The target is the ribonuclease VapC from Actinomycetota.

Target sequence: MPEAVVLDAYAVLAFLDDEPGAEAVAEVLRSGEPWMTLVNLGEVAYIVECERGVEAAEEVWANLRAQERPGGGQAIRWLDVDEVLVRAAAKIKAGGGVSYADSFAAAAARILGCPVMTGDREFAVVEAAGIVVHWLPPPRVDAPVASGPMTG

Starting minibinder sequence: MSRRERRREKAERNAELVEIIVEYAERNGDRRLLRQAREYAGIANPAIAEAFLEFLIEEIRRAQ

Computed backbone of the complex, before any changes:
């Protein structure tokens, strides 16, 4: 069954860096219905830029935004950052315990009626608020990410 | 195994996928597949490259 799922920056970075959970993200990209907001893409981009430079970040941006996929593969669907999404994200942020960027992924999941796929522990707060979380396993201890936790 | 080592190993595996796709595309005169395999082989991030190459592999498998 193709299932809609929102990817946050944690999920995308796990895929890009082949961390635990990368295979689950790859499966969503291959045969699921992946969704993101540009806010969360921006978080991926700045982390990649910090770690590998602007050219790497631009390549990642272009490839994740690409609309055509071979063999029936699934392009990421982009929920517009419009007033509806911003107000929903602000409401989630006001509840506390999540970053503003994570509030956008959570708001997108609420609007779409689908889970968010992440391993970012702060999503436990939004899970308690009724947003379904599809949890990814924690990262390997042998290779820390360049900026530490994705969001605070 | 470090992130750098994982990326390198995946890049090596991707080269094998490209060879499979290119051989199939040339054998069948499929210029679209050949062009796509070359394009995806040029993607610097190996996880992205692998995802796109796997789409082509699945297309080939369905065609057989």
């Amino acid at each position: 069954m193709p299932e809609a799922v929102v990817l946050d920056a944690y999920a995308v970075l796990a895929f890009l860096d082949d961390e635990p959970g990368a295979e689950a993200v790859a499966e969503v990209l291959r045969s699921g219905e992946p969704w993101m907001t540009l806010v969360n893409l921006g978080e991926v981009a700045y982390i990649v830029e910090c770690e590998r430079g602007v050219e790497a970040a631009e390549e990642v941006w272009a490839n994740l935004r690409a609309q055509e996929r071979p063999g029936g593969g699934q392009a990421i669907r982009w929920l517009d950052v419009d007033e509806v999404l911003v107000r929903a994200a602000a409401k989630i942020k006001a509840g506390g315990g999540v970053s503003y960027a994570d509030s956008f992924a959570a708001a997108a999941a609420r609007i779409l009626g689908c889970p968010v796929m992440t391993g970012d522990r702060e999503f436990a707060v939004v899970e308690a608020a009724g947003i379904v979380v599809h949890w990814l396993p924690p990262p390997r201890v042998d290779a820390p990410v360049a900026s530490g936790p994705m969001t605070g | 195994m470090s992130r750098r080592e994982r990326r390198r190993e995946k890049a090596e595996r991707n080269a094998e996928l490209v060879e499979i796709i290119v051989e199939y595309a040339e054998r069948n005169g499929d210029r679209r597949l050949l062009r796509q395999a070359r394009e995806y082989a040029g993607i610097a991030n190996p996880a992205i490259a692998e995802a796109f190459l796997e789409f082509l592999i699945e297309e080939i498998r369905r065609a057989q």

Every structure and change in binding described here is a computed prediction, with nothing measured.

Problem: What happens when R3E reverses a charge in the binder's first helix?

Solution: The swap is predicted to be harmful. Arg3 forms salt bridges with the target's Asp17, Glu19 and Glu51, which would probably repel a glutamate. The candidate cannot be placed reliably on the target.

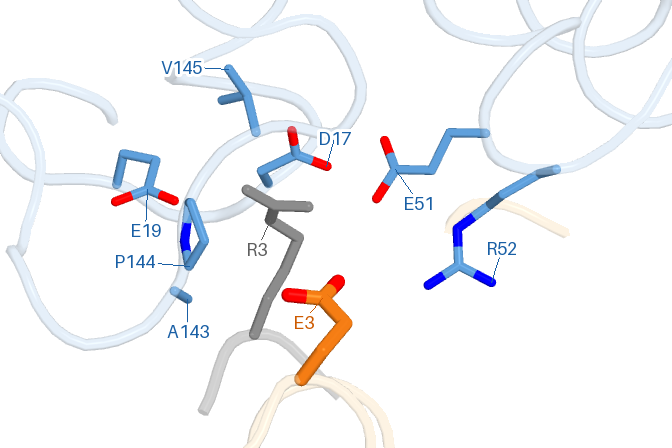
R3E overlaid on the earlier pose near target Asp17, Glu19 and Glu51, with the old side chain gray, the new one orange and target residues blue. Here and below, any dashes link polar atoms that lie close in one sampled model; only those that persist from model to model count as bonds in the text.

Problem: How does R6Q, in the same helix, fare?

Solution: Predicted affinity decreases. Arg6 hydrogen-bonds to the target backbone at Asp17 and Asp18 and pairs with Glu19. Shorter, neutral glutamine cannot form that salt bridge, though the candidate's own contacts are uncertain.

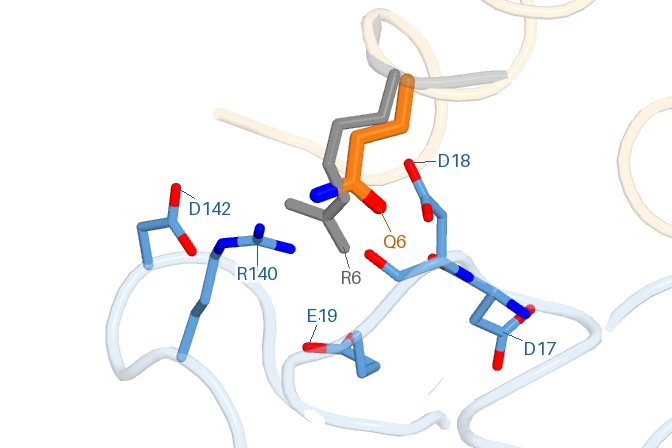
R6Q overlaid on the earlier pose, beside target Asp17, Asp18 and Glu19.

Problem: What does I43Y do in the loop before the binder's third helix?

Solution: The modelled interaction gets weaker. Ile43 only grazes the target's Glu59 and Asn63, and the tyrosine candidate has no dependable placement, so contacts leave this unexplained.

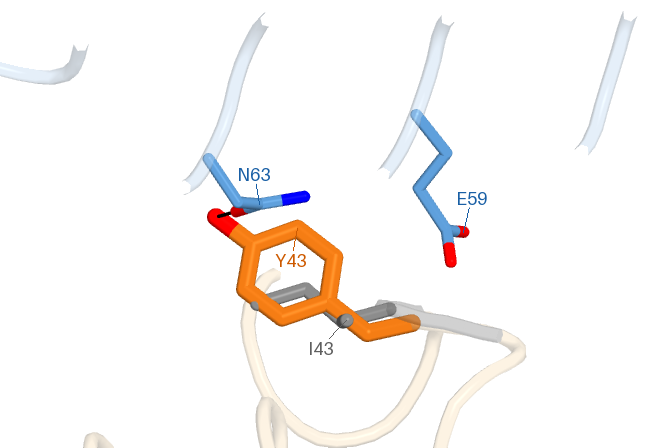
I43Y with target Glu59 and Asn63.

Problem: What follows from F52I, in the binder's third helix?

Solution: The predicted effect is negative. Phe52 rests against the target's Arg69, and a flat ring may suit arginine better than a branched chain does. Where this candidate sits is unclear.

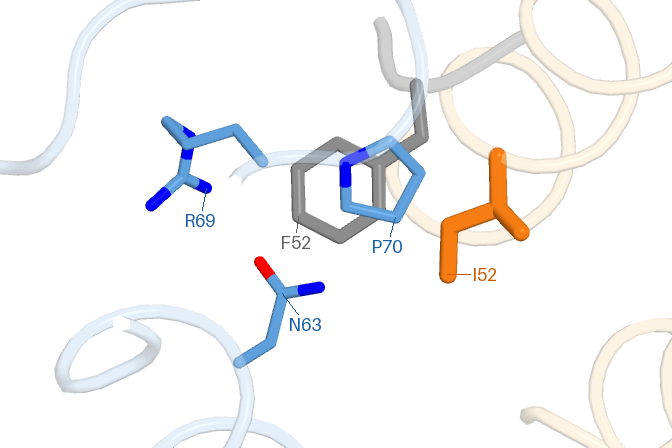
F52I near target Arg69 and Pro70.

Problem: How does a hydrophobic residue do at binder position 3, with R3L?

Solution: It is expected to reduce affinity. The candidate's position is unresolved, but leucine cannot replace Arg3's salt bridges. Together with R3E, this suggests the target's acidic patch needs a positive partner.

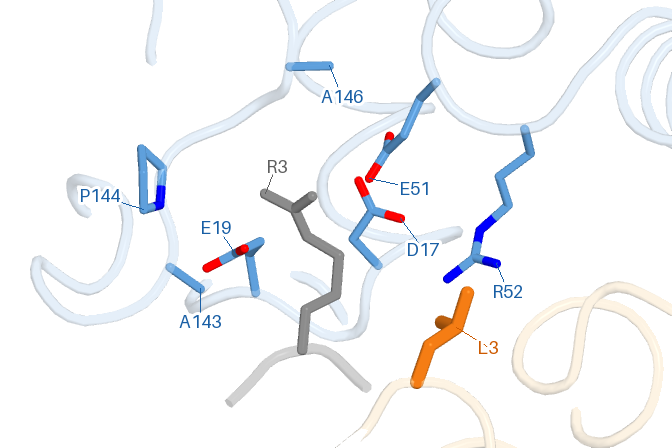
R3L overlaid on the earlier pose, facing target Asp17, Glu19 and Glu51.

Problem: What comes of neutralizing the binder's Glu59, in the third helix, with E59Q?

Solution: This is predicted to be harmful. The glutamate just brushes the target's Pro70 and Gly71, and the candidate yields no trustworthy arrangement. The contacts offer no explanation.

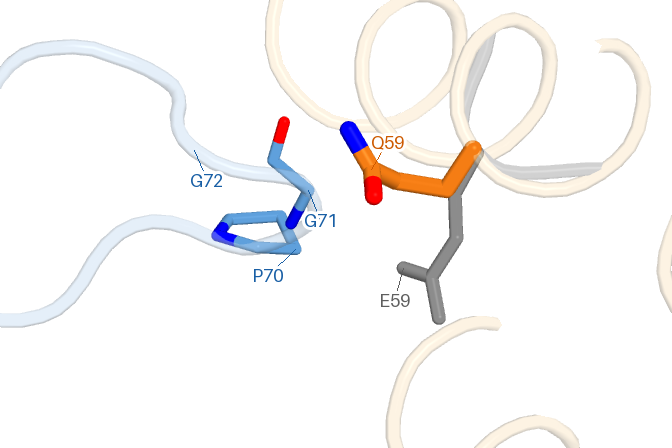
E59Q overlaid on the earlier pose, by target Pro70 and Gly71.

Problem: How do R7M and I43D act together?

Solution: Predicted affinity decreases. Methionine removes the like-charge pairing of binder Arg7 with target Arg52, while aspartate puts a charge in the binder's loop. The resulting complex is uncertain, and neither swap can be blamed individually.

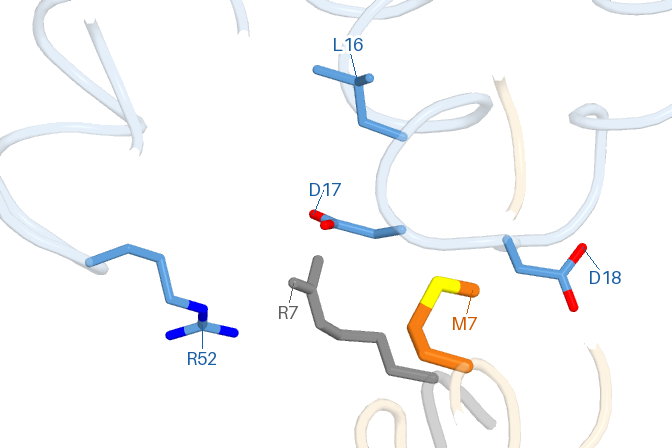
R7M near target Asp17 and Arg52.

Problem: What is the effect of A51I, in the binder's third helix?

Solution: The modelled interaction gets much stronger. Ala51 touches the target's Phe15, whereas isoleucine also reaches Ala26, probably filling a hydrophobic space that alanine leaves open. Binder Arg6 additionally settles against target Asp18. This candidate becomes the working design.

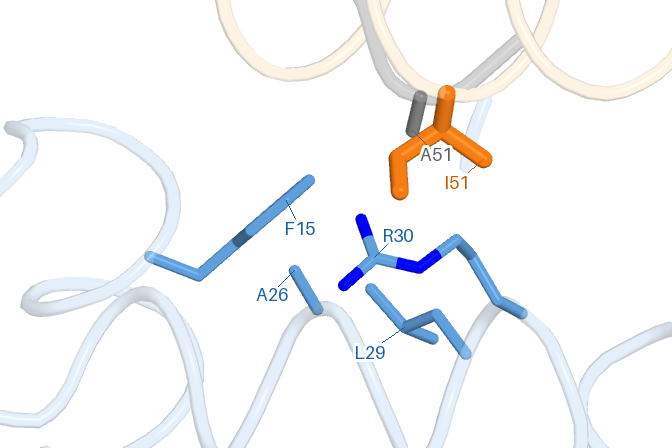
A51I among target Phe15, Ala26, Leu29 and Arg30.

Problem: What does A47S do, one helical turn earlier?

Solution: It is predicted to be helpful. Serine keeps alanine's contacts with the target's Phe15 and Leu16 and adds a hydrogen bond to the Phe15 backbone. That plausibly outweighs a lost contact between binder Phe52 and target Arg69. The swap joins the working design.

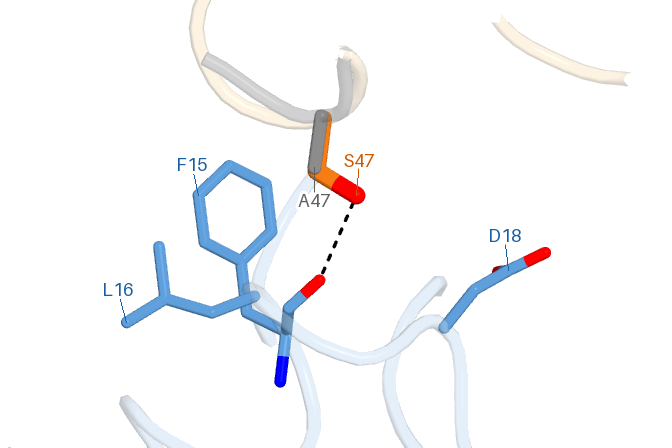
A47S beside target Phe15 and Leu16.

Problem: How does E54F, further along that helix, compare?

Solution: The swap is predicted to be harmless, with no clear gain. Glu54's salt bridge with the target's Arg30 gives way to a ring lying against the same arginine, apparently an even trade. The working design keeps glutamate.

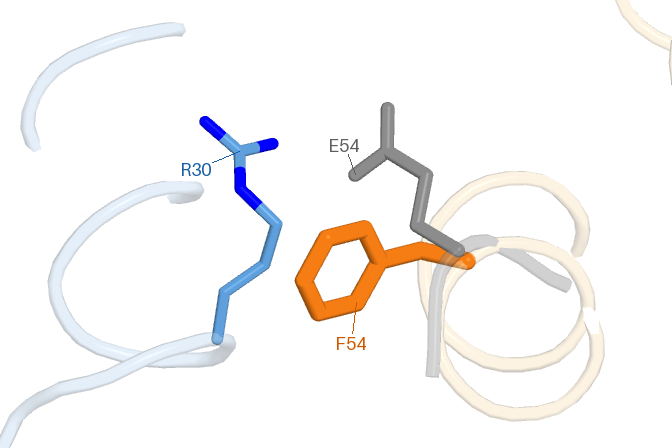
E54F with target Arg30.

Problem: What happens when I43A shortens the binder's loop residue?

Solution: The predicted effect is strongly negative. Both side chains merely skim the target's Asn63, and binder Ala44 even gains contact with target Glu59. Since contacts do not explain the drop, isoleucine may be supporting the loop's shape.

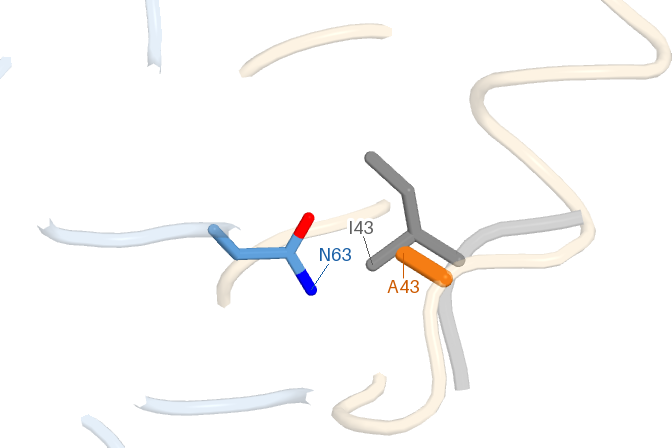
I43A near target Asn63.

Problem: And what about I43M?

Solution: Methionine is expected to reduce affinity. It presses more closely on the target's Asn63, but binder Phe52 loses touch with target Pro70. With tyrosine and alanine also predicted to do worse, isoleucine's particular shape seems to matter more than its direct contact.

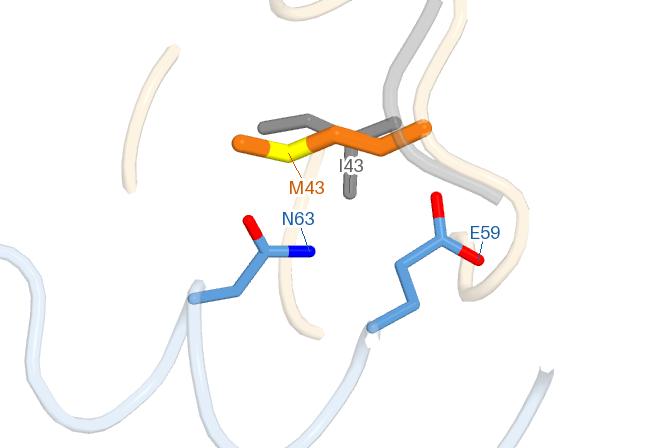
I43M beside target Glu59 and Asn63.

Problem: What does I48T do in the binder's third helix?

Solution: Predicted affinity decreases sharply. Ile48 nestles against the target's Leu16, Val60 and Asn63, while smaller, polar threonine retains only Asn63, probably leaving a hydrophobic patch uncovered. Binder Arg6 and Phe52 also slip away from target Arg140 and Pro70, respectively.

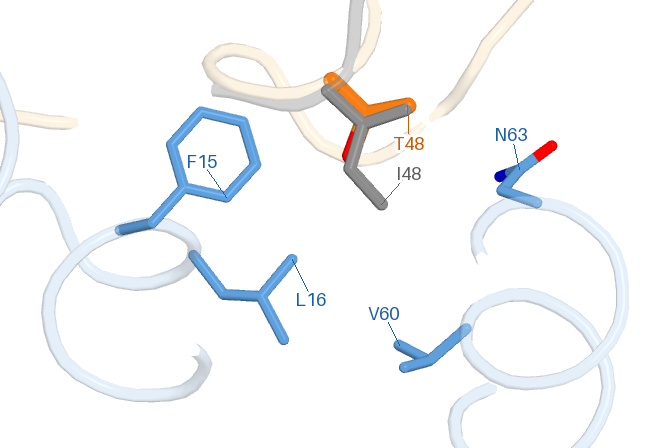
I48T with target Leu16, Val60 and Asn63.

Problem: How does the combination of K10E and Y40F fare?

Solution: The modelled interaction gets much weaker. Lys10, in the binder's first helix, forms a salt bridge with target Asp18, and Tyr40, in the second, leans on target Pro70. Charge reversal is a plausible cause, but the lost tyrosine hydroxyl is not tested separately, and the candidate's placement is unreliable.

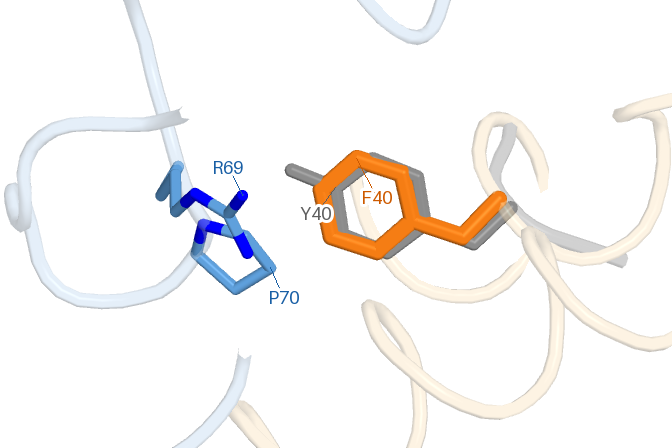
Y40F overlaid on the earlier pose, near target Arg69 and Pro70.

Problem: What results from S47V at the binder's new serine?

Solution: It is predicted to be very harmful. Valine still touches the target's Phe15 but loses the backbone hydrogen bond and the Leu16 contact. Its branching close to the binder's backbone may fit poorly here.

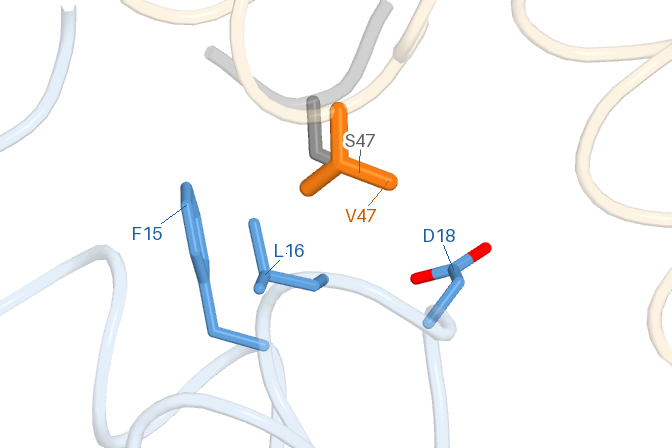
S47V beside target Phe15 and Leu16.

Problem: How does S47M compare with the working design?

Solution: Predicted affinity is essentially unchanged. Methionine also gives up the hydrogen bond and Leu16, but keeps the target's Phe15 and reaches Asp18. Binder Lys10 loses its packing against Asp18, and Phe52 trades target Pro70 for Arg69. The hydrogen bond thus seems replaceable when a flexible chain finds other contacts. Serine stays.

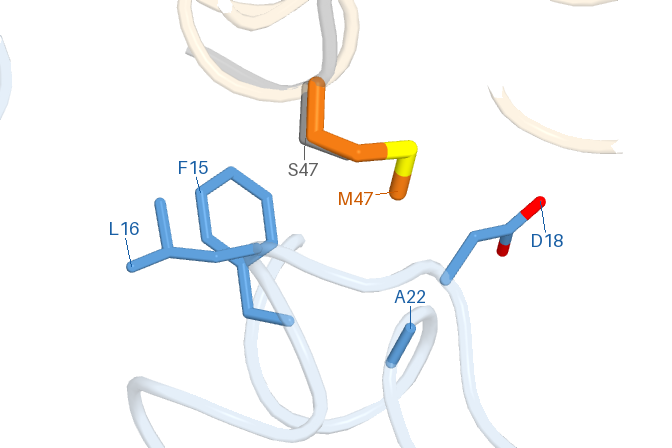
S47M with target Phe15, Leu16 and Asp18.

Problem: What do R3K and R7L do together in the binder's first helix?

Solution: The pair is expected to enhance affinity. Lys3 preserves Arg3's salt bridges with the target's Asp17 and Glu51. Arg7 by now pairs with Asp17 but still lies near target Arg52; leucine simply rests against Asp17, losing both attraction and repulsion. Binder Arg6 stops packing against target Asp18. Relieved repulsion may help, though neither swap can be credited alone. Both enter the working design.

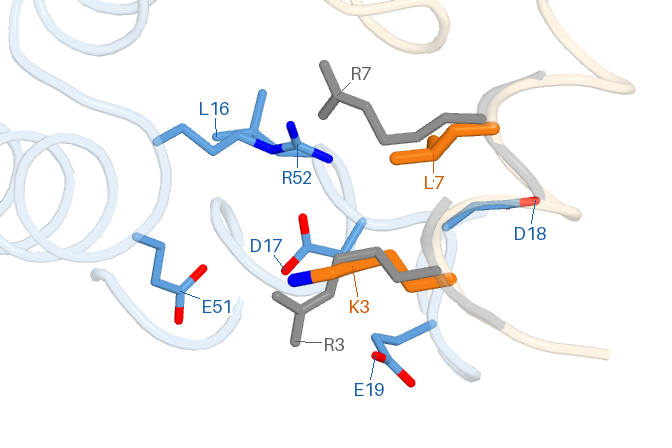
R3K and R7L near target Asp17, Glu51 and Arg52.

Problem: What happens with the same arginine-to-lysine swap nearby, R6K?

Solution: The predicted effect is negative. Lysine keeps the hydrogen bond to the target's Asp18 backbone but loses the one to Asp17, the Glu19 salt bridge and the packing against Arg140, whose like charge remains close. As glutamine also fares worse, arginine's long reach and forked tip probably matter. The working design retains Arg6.

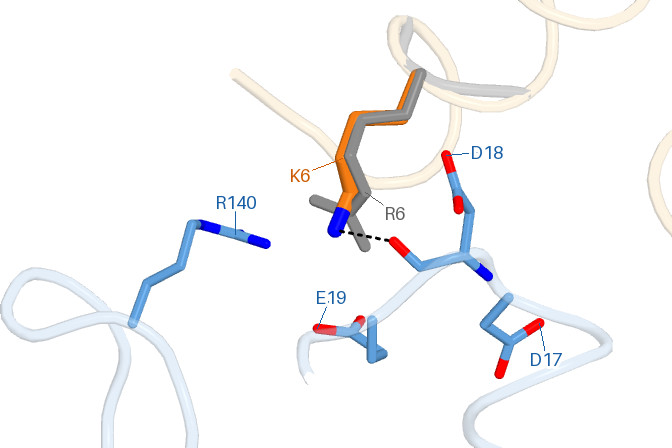
R6K among target Asp17, Asp18, Glu19 and Arg140.

The best design carries R3K, R7L, A47S and A51I. Its interface is modelled with confidence, and it is predicted to bind far more strongly than the start.

Final sequence: MSKRERLREKAERNAELVEIIVEYAERNGDRRLLRQAREYAGIANPSIAEIFLEFLIEEIRRAQ

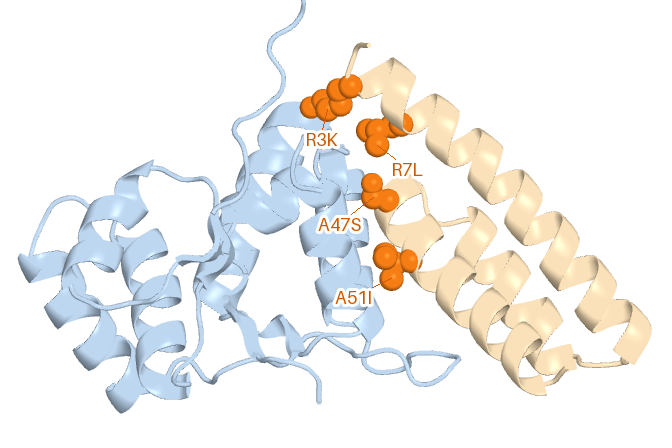
The final complex, with the target pale blue, the binder pale orange and side chains that differ from the start as orange spheres.

Against the target's acidic Asp17, Asp18, Glu19 and Glu51, the predictions favor a positive first helix: lysine or arginine at binder position 3, arginine specifically at 6, and probably lysine at 10. Leucine suits position 7, near target Arg52, at least alongside Lys3.

Over the target's Phe15, Leu16, Ala26 and Val60, they favor isoleucine at binder positions 48 and 51, with serine or methionine at 47. The binder's Ile43 and Glu59 are worth keeping despite their light contacts. Its Tyr40, Phe52 and Phe55 lie against the target's Arg69–Pro70 loop, though only Phe52 is tested alone, and position 54 accepts glutamate or phenylalanine opposite target Arg30.

The predictions argue against removing or reversing the charges at binder positions 3 and 6, placing valine at 47, shrinking 48 to a polar residue, or losing the ring at 52.